# Substitutions in a nanobody directed at a YciI family protein

A lone tyrosine, offering both an aromatic face and a hydroxyl group, stands among the charged and aliphatic side chains of a largely helical site on a YciI family protein from Alicyclobacillus. This protein is the target, and the binder is a nanobody (VHH). All structures and effects on binding described here are computed, and none has been measured.

Target sequence: MKHVALLTEGTQPACEGIVEEHRKYLTELRLKGLLASSGPFQNVTGGLLIYNVADFDAALEIIRHDPIIESGCRHFELYTWANQD

Starting nanobody: QVQLQESGGGLVQAGGSLRLSCTASGRTSSVFYMGWFRQAPGKEREFVATVRLLNSRTDYADSVKGRFTISRDNAKNTVYLQMNSLKPEDTAVYYCAARGLLKGNSPEDYDYWGQGTQVTVSS

Computed backbone of the complex, before any changes:
């Protein structure tokens, strides 16, 4: 079971420094084994994050503390994914 | 099982400073917040400060904001509480505590506890 965050363009216009803080946050998640995969989309603003947590509420806590979400630079939708690999 | 070891307590005059340390060992993969509580004689254990280990986000009790600073050293699984402008009412046993992601800052929300270190602030 994975949890998938779809990130889309938010309402905050000045995001350069926030993207760097977001990347630092993702590094911490990887170090704790909480991030299975991540990457920006190449054709639109936004990206995909795939979390290694069993609990939807744990995934929600993690994404709500992401600097890119807290700032309003991106919005998110969060899904529980019964991945079949 | 997680073990927490505090150090740095002692006796200090009002207006002085102390720095407490707490090191976590054992199965620390379940530890996502580390922080400090304190208990004065005859009182309930109360929240002082915590740091979220995933992003270093901090939170403080109103009574210590501006005077206390929590920080961390990821390489050593260690958190510090810098206590400045100490007052006699800060006298208490200070406990290091740790918890997972999905909890609050009440004592019952913390899963692991140190043995405590005495801080005494004389007037």
């Amino acid at each position: 079971m994975k949890h998938v965050a779809l990130l889309t363009e938010g309402t905050q216009p000045a995001c350069e420094g926030i993207v760097e803080e977001h990347r630092k946050y993702l590094t911490e998640l990887r170090l704790k084994g909480l991030l299975a995969s991540s990457g920006p989309f190449q054709n639109v603003t936004g990206g995909l994050l795939i979390y290694n947590v069993a609990d939807f509420d744990a995934a929600l806590e993690i994404i709500r503390h992401d600097p890119i979400i807290e700032s309003g630079c991106r919005h998110f939708e969060l899904y529980t994914w019964a991945n079949q690999d | 099982q997680v073990q927490l070891q505090e150090s740095g307590g002692g006796l200090v005059q009002a207006g002085g400073s102390l720095r407490l340390s707490c090191t976590a060992s054992g199965r620390t993969s379940s530890v996502f917040y580390m922080g400090w509580f304190r208990q004065a004689p005859g009182k309930e254990r109360e929240f002082v400060a915590t740091v979220r280990l995933l992003n270093s986000r901090t939170d403080y009790a109103d009574s210590v904001k501006g005077r206390f600073t929590i920080s961390r050293d990821n390489a050593k699984n260690t958190v510090y509480l810098q206590m400045n402008s100490l007052k006699p009412e800060d006298t208490a046993v200070y406990y290091c505590a740790a918890r997972g992601l999905l909890k609050g800052n009440s004592p019952e929300d913390y899963d692991y506890w140190g043995q405590g270190t005495q801080v005494t602030v004389s007037s």

Residues are numbered sequentially along each chain, without an antibody numbering scheme. In the starting model, CDR1 meets the target's Lys32, Leu34 and Glu61. CDR2 covers the target's tyrosine, Tyr25, along with His65 and Glu70, while CDR3 lies against target residues from Asp57 to Ile62. Each mutant is made from the working design, meaning the best sequence so far.

## N55L and L101V

The first mutant replaces the nanobody's Asn55 in CDR2 with leucine and Leu101 in CDR3 with valine. Asn55 rests on the target's Tyr25 and hydrogen-bonds to the backbone of His65, while Leu101 contacts the target's Glu61 and Ile62. Predicted binding is weaker, and the starting sequence is retained. No reliable pose emerges. Valine may be too short to fill the leucine's place, but the two substitutions cannot be judged separately.

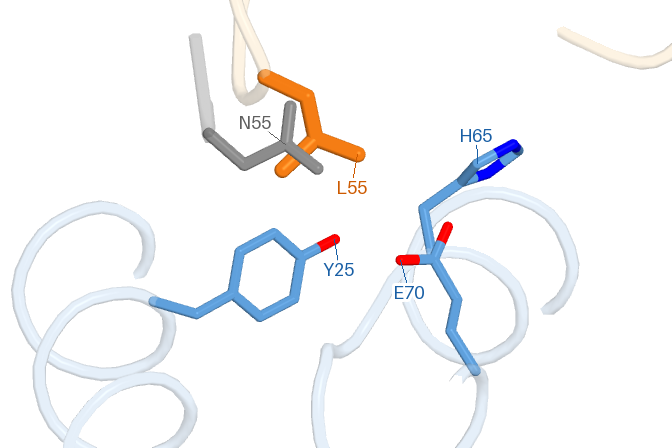
N55L beside Tyr25, His65 and Glu70, with the old side chain in gray, the new one in orange and these target residues in blue. Throughout, dashed lines are the polar contacts of just the one model drawn; the text goes by what most predictions agree on, which may be fewer bonds.

## R52L

Arg52 in CDR2, here changed to leucine, hydrogen-bonds to the target's Tyr25, lies against both Tyr25 and His65, and forms a salt bridge with Glu61. The substitution weakens predicted binding and is discarded. The mutant cannot be placed with confidence, but leucine plausibly lacks the reach and polar end needed to engage the two target rings.

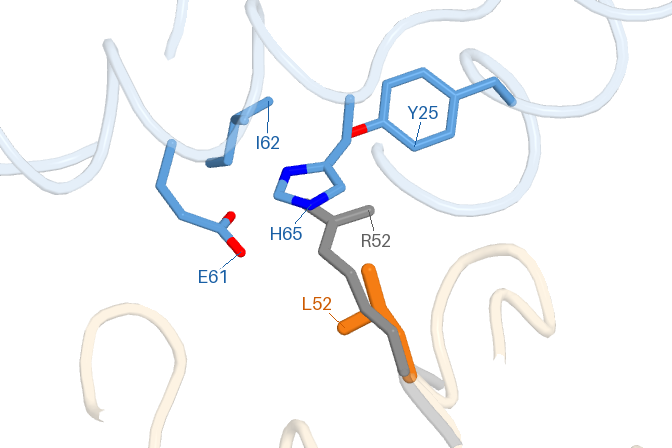
R52L, overlaid on the earlier design's pose, with target residues Tyr25, Glu61, Ile62 and His65.

## V31A

In CDR1, alanine replaces Val31, whose backbone hydrogen-bonds to the target's Lys32. This mutant is predicted to bind more weakly, so valine stays. Its pose is uncertain, and the known contact does not explain the loss, since alanine has the same backbone groups.

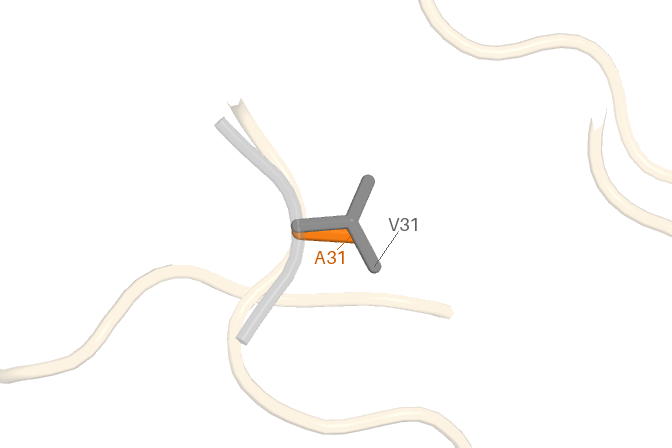
V31A, overlaid on the earlier design's pose, with no target residue near enough to be drawn.

## F32Q and L101Y

The nanobody's Phe32, which lies against the target's Lys32 and Leu34, becomes glutamine. Leu101, next to the target's Glu61 and Ile62, becomes tyrosine. Together they give weaker predicted binding, and neither is kept. With no dependable pose, reduced packing in CDR1 and crowding in CDR3 both remain possible causes.

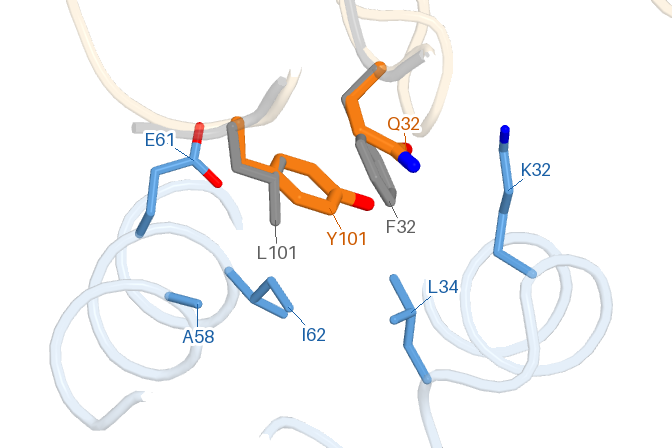
L101Y and F32Q, superimposed on the earlier design's pose, with target residues Lys32, Leu34, Ala58, Glu61 and Ile62.

## S29F and L101F

Phenylalanine enters at two nanobody positions: Ser29 in CDR1, which only grazes the target's Lys32, and Leu101, which sits on the target's Glu61 and Ile62. Computed binding is weaker, leaving the working design unchanged. The complex has no convincing arrangement. Either ring might be too bulky for its surroundings, but the pair does not reveal which.

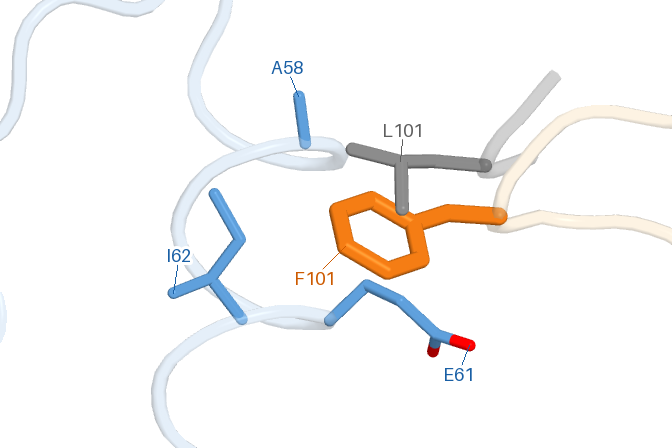
L101F with target residues Ala58, Glu61 and Ile62.

## R52Y

Tyrosine takes the place of the nanobody's Arg52, which engages the target's Tyr25 and His65 and pairs with Glu61. Predicted binding is stronger, and this mutant becomes the working design.

Tyr52 keeps the hydrogen bond to Tyr25 and the packing against both target rings, although the salt bridge is gone. Elsewhere, the nanobody's Tyr33 gains a hydrogen bond to the target's His65. Its Leu54 gains contact with the target's Tyr25 and Glu28 while leaving Leu34, and its Leu102 stops packing against Glu61. Arginine and tyrosine both offer a long side chain with a flat group and hydrogen-bonding capacity, which leucine lacks. That combination appears to matter more here than positive charge.

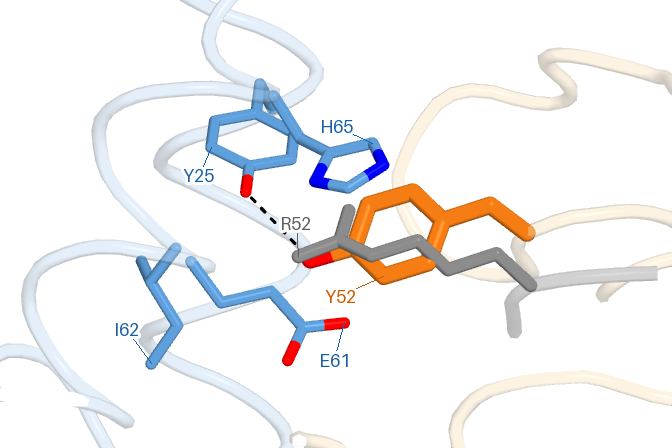
R52Y among target residues Tyr25, Glu61, Ile62 and His65.

## S29N and N55T

The nanobody's Ser29, in marginal contact with the target's Lys32, becomes asparagine. Its Asn55, which touches the target's Tyr25 and bonds to the His65 backbone, becomes threonine. The pair strengthens predicted binding, and both substitutions are carried forward.

Asn29 makes a backbone hydrogen bond to Lys32, while the nanobody's Thr28 loses its own. Thr55 remains against Tyr25 without the bond to His65, which is evidently dispensable in this setting. CDR1 may now sit more favorably around the lysine, but the gain cannot be assigned to either substitution alone.

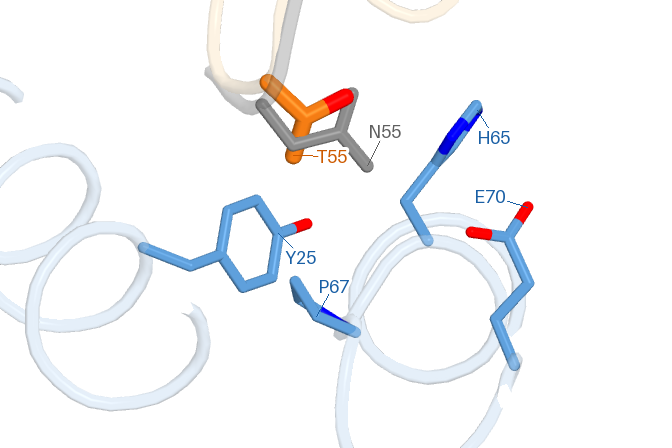
N55T with target residues Tyr25, His65, Pro67 and Glu70.

## Y33H

Tyr33 in CDR1 hydrogen-bonds to both Glu61 and His65 of the target. When histidine replaces it, predicted binding is far weaker, and tyrosine is retained. His33 preserves only the bond to Glu61. The shorter side chain probably cannot bridge the two partners as a tyrosine hydroxyl can, being able to donate and accept hydrogen bonds at the tip of the ring.

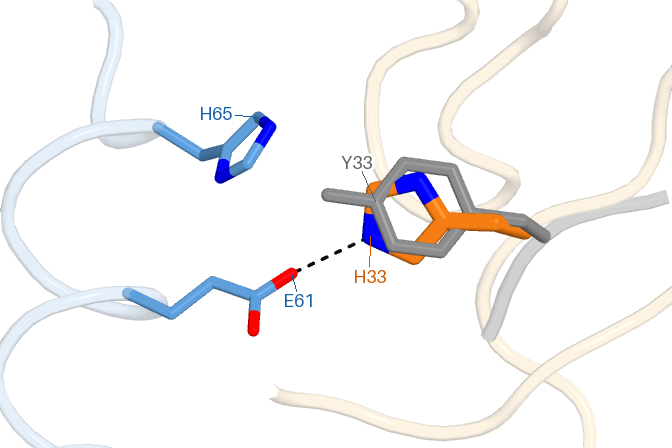
Y33H with target residues Glu61 and His65.

## Y52A and R57K

Two CDR2 residues change together. Tyr52, the partner of the target's Tyr25 and His65, becomes alanine, and Arg57, which lies against the target's Glu70 in a salt bridge, becomes lysine. Much weaker predicted binding rules out the pair. No trustworthy pose is obtained. Removing the ring is the more drastic chemical change and a likely contributor, although lysine may also be an imperfect substitute despite its conserved charge.

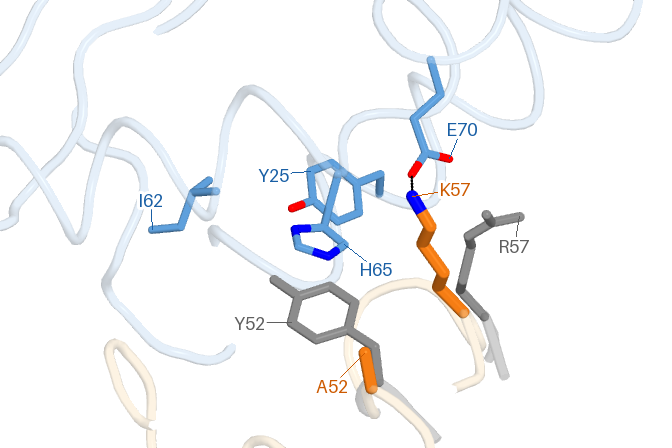
R57K and Y52A with target residues Tyr25, Ile62, His65 and Glu70.

## L54V and L101M

Valine replaces Leu54 in CDR2, which nestles among the target's Tyr25, Glu28 and Lys32. Methionine replaces Leu101 in CDR3, beside the target's Glu61 and Ile62. Modelled binding is far weaker, and the working design stands. The mutant's placement is unresolved. Because both substitutions preserve hydrophobicity, the result suggests that shape matters at one or both positions.

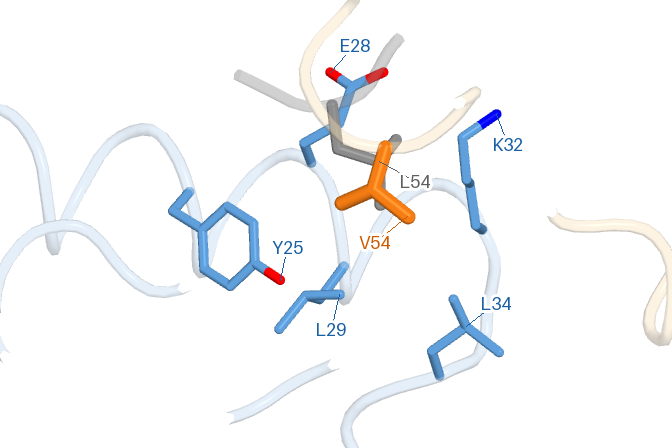
L54V with target residues Tyr25, Glu28, Leu29, Lys32 and Leu34.

## L54H

Here the nanobody's Leu54 changes alone, bringing histidine to the position that contacts the target's Tyr25, Glu28 and Lys32. The mutant is predicted to bind much more weakly and is set aside. Although its pose is unreliable, the effect belongs to this one position. The tyrosine ring and the carbon stems of glutamate and lysine probably form a nonpolar surface better suited to leucine than to a polar imidazole.

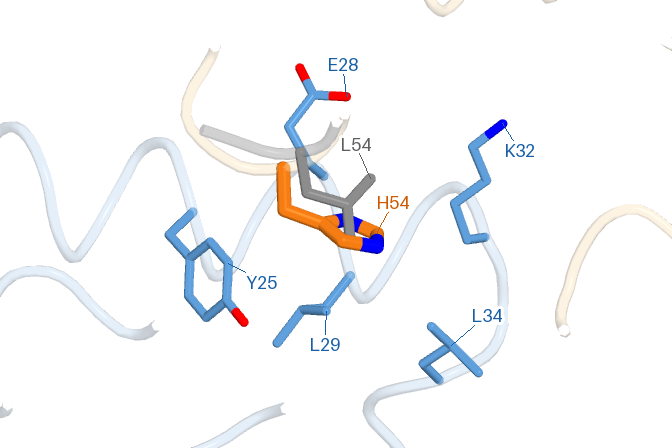
L54H with target residues Tyr25, Glu28, Leu29, Lys32 and Leu34.

## F32E and K103G

Glutamate replaces the nanobody's Phe32, which rests against the target's Lys32 and Leu34. Glycine replaces Lys103 in CDR3, which has no consistent target contact. The outcome is stronger predicted binding, and both substitutions join the working design.

Glu32 gives up Leu34 but stays against the target's Lys32 and adds a salt bridge to it. Gly103 makes no steady contact, and the nanobody's Leu102 loses a backbone hydrogen bond to the target's Glu61. Charge pairing is an attractive explanation, one unavailable to the neutral glutamine tried earlier. Both mutants carry a second substitution, however, and glycine could contribute by altering the conformation of CDR3.

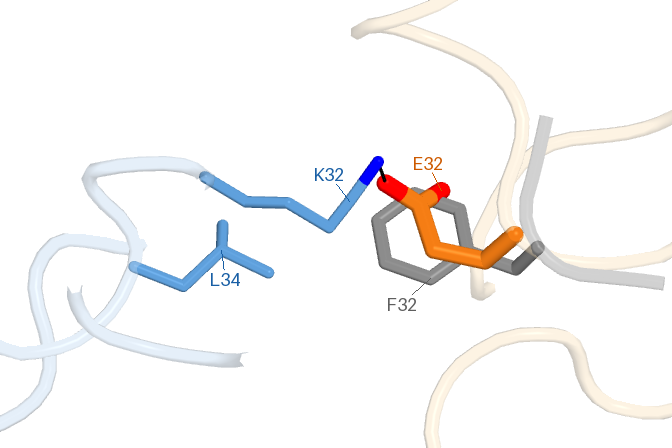
F32E with target residues Lys32 and Leu34.

## Y52Q and L54H

This mutant puts glutamine at the nanobody's Tyr52, which contacts the target's Tyr25 and His65, and histidine at Leu54, which contacts the target's Tyr25, Glu28 and Lys32. Predicted binding becomes far weaker, so neither is adopted. The new contacts cannot be established. Glutamine may lack the broad surface of tyrosine, but L54H is already damaging alone and could account for the loss.

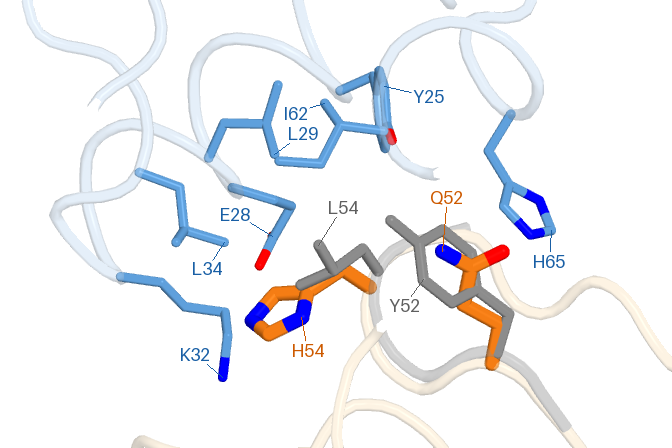
L54H and Y52Q, overlaid on the earlier design's pose, with target residues including Tyr25, Glu28, Lys32 and His65.

## R57N and L102M

The nanobody's Arg57, salt-bridged to the target's Glu70, becomes asparagine, while Leu102 in CDR3, lying on the target's Asp57 and Ala58, becomes methionine. The pair is rejected because computed binding is much weaker. No well-defined complex results. Short, neutral asparagine cannot preserve the salt bridge, which is a plausible cause, though methionine may add a penalty of its own.

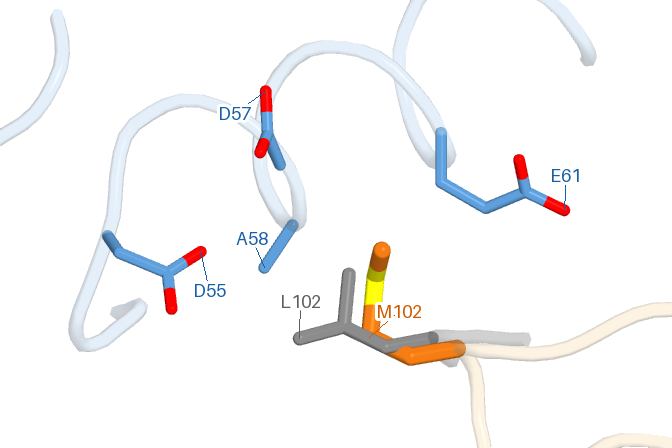
L102M with target residues Asp55, Asp57, Ala58 and Glu61.

## N29T and L101F

Threonine replaces the nanobody's Asn29, whose backbone bonds to the target's Lys32, and phenylalanine replaces Leu101, which meets the target's Glu61 and Ile62. Relative to the working design, predicted binding is far weaker, and both changes are dropped.

Thr29 only brushes Lys32. Phe101 keeps the leucine's partners and also reaches the target's Leu34 and Ala58, but the nanobody's Glu32 loses its packing against Lys32, and its Leu102 loses Ala58. The ring may gain contacts by displacing its neighbors, although the lost CDR1 hydrogen bond could matter as much.

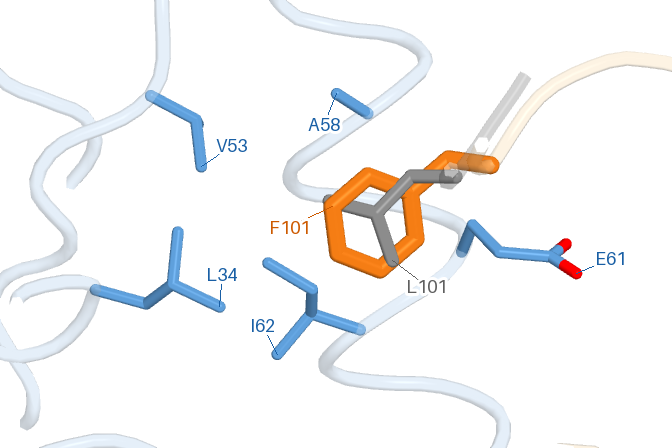
L101F with target residues Leu34, Val53, Ala58, Glu61 and Ile62.

## Y33F and L102F

Phenylalanine is substituted for the nanobody's Tyr33, which hydrogen-bonds to the target's Glu61 and His65, and for its Leu102, which touches the target's Asp57 and Ala58. Binding is predicted to be much weaker, and the working design is kept.

Lacking a hydroxyl, Phe33 loses both bonds and scarcely meets His65. Phe102 adds contact with Glu61, and the nanobody's Thr55 reaches the target's Pro67, but this extra packing does not compensate. Together with Y33H, the result points to the hydroxyl's importance, without excluding a cost from L102F.

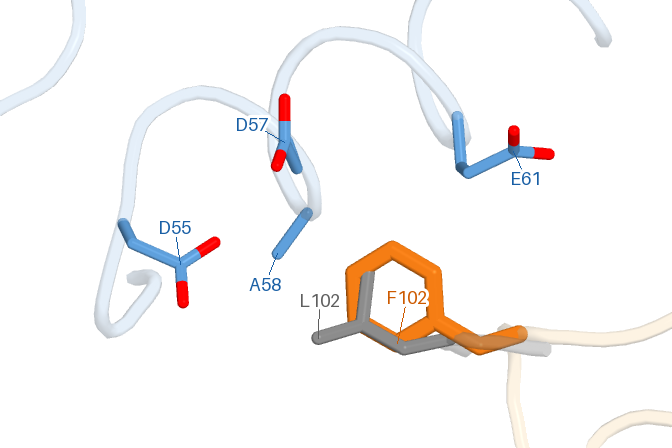
L102F with target residues Asp55, Asp57, Ala58 and Glu61.

## The resulting design and the target's preferences

The best design carries S29N, F32E, R52Y, N55T and K103G. Its predicted binding is far stronger than that of the starting nanobody, and its interface is modelled with moderate confidence.

Final nanobody: QVQLQESGGGLVQAGGSLRLSCTASGRTNSVEYMGWFRQAPGKEREFVATVYLLTSRTDYADSVKGRFTISRDNAKNTVYLQMNSLKPEDTAVYYCAARGLLGGNSPEDYDYWGQGTQVTVSS

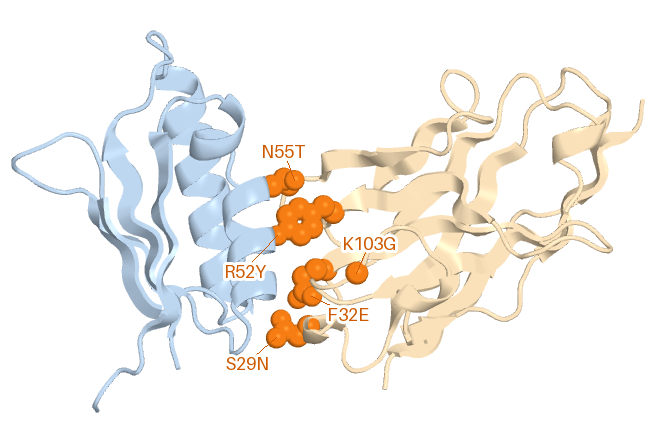
The whole final complex, with the target in pale blue, the nanobody in pale orange and side chains that differ from the start as orange spheres.

The predictions favor a binder built around Tyr33, Tyr52 and Leu54, each supported by a single substitution. Position 33 calls for a hydroxyl that reaches both Glu61 and His65 of the target. Position 52 suits a flat, hydrogen-bonding side chain against the target's Tyr25 and His65, and position 54 suits leucine among the target's Tyr25, Glu28 and Lys32. The binder's Val31 is also preferred to alanine, for reasons the contacts leave open.

The surrounding preferences are less certain because they come from paired substitutions. The target's Lys32 is best met by the binder's Glu32 and the backbones of Asn29 and Val31, its Glu70 by Arg57, and its Tyr25 additionally by the small Thr55. Leucines at binder positions 101 and 102 suit the helical surface from Asp57 to Ile62. The predictions argue against shortening position 52, removing the hydroxyl at 33, placing a polar ring at 54 or neutralizing 57. They also give no support to aromatic residues at 101 or 102, even where these touch more of the target.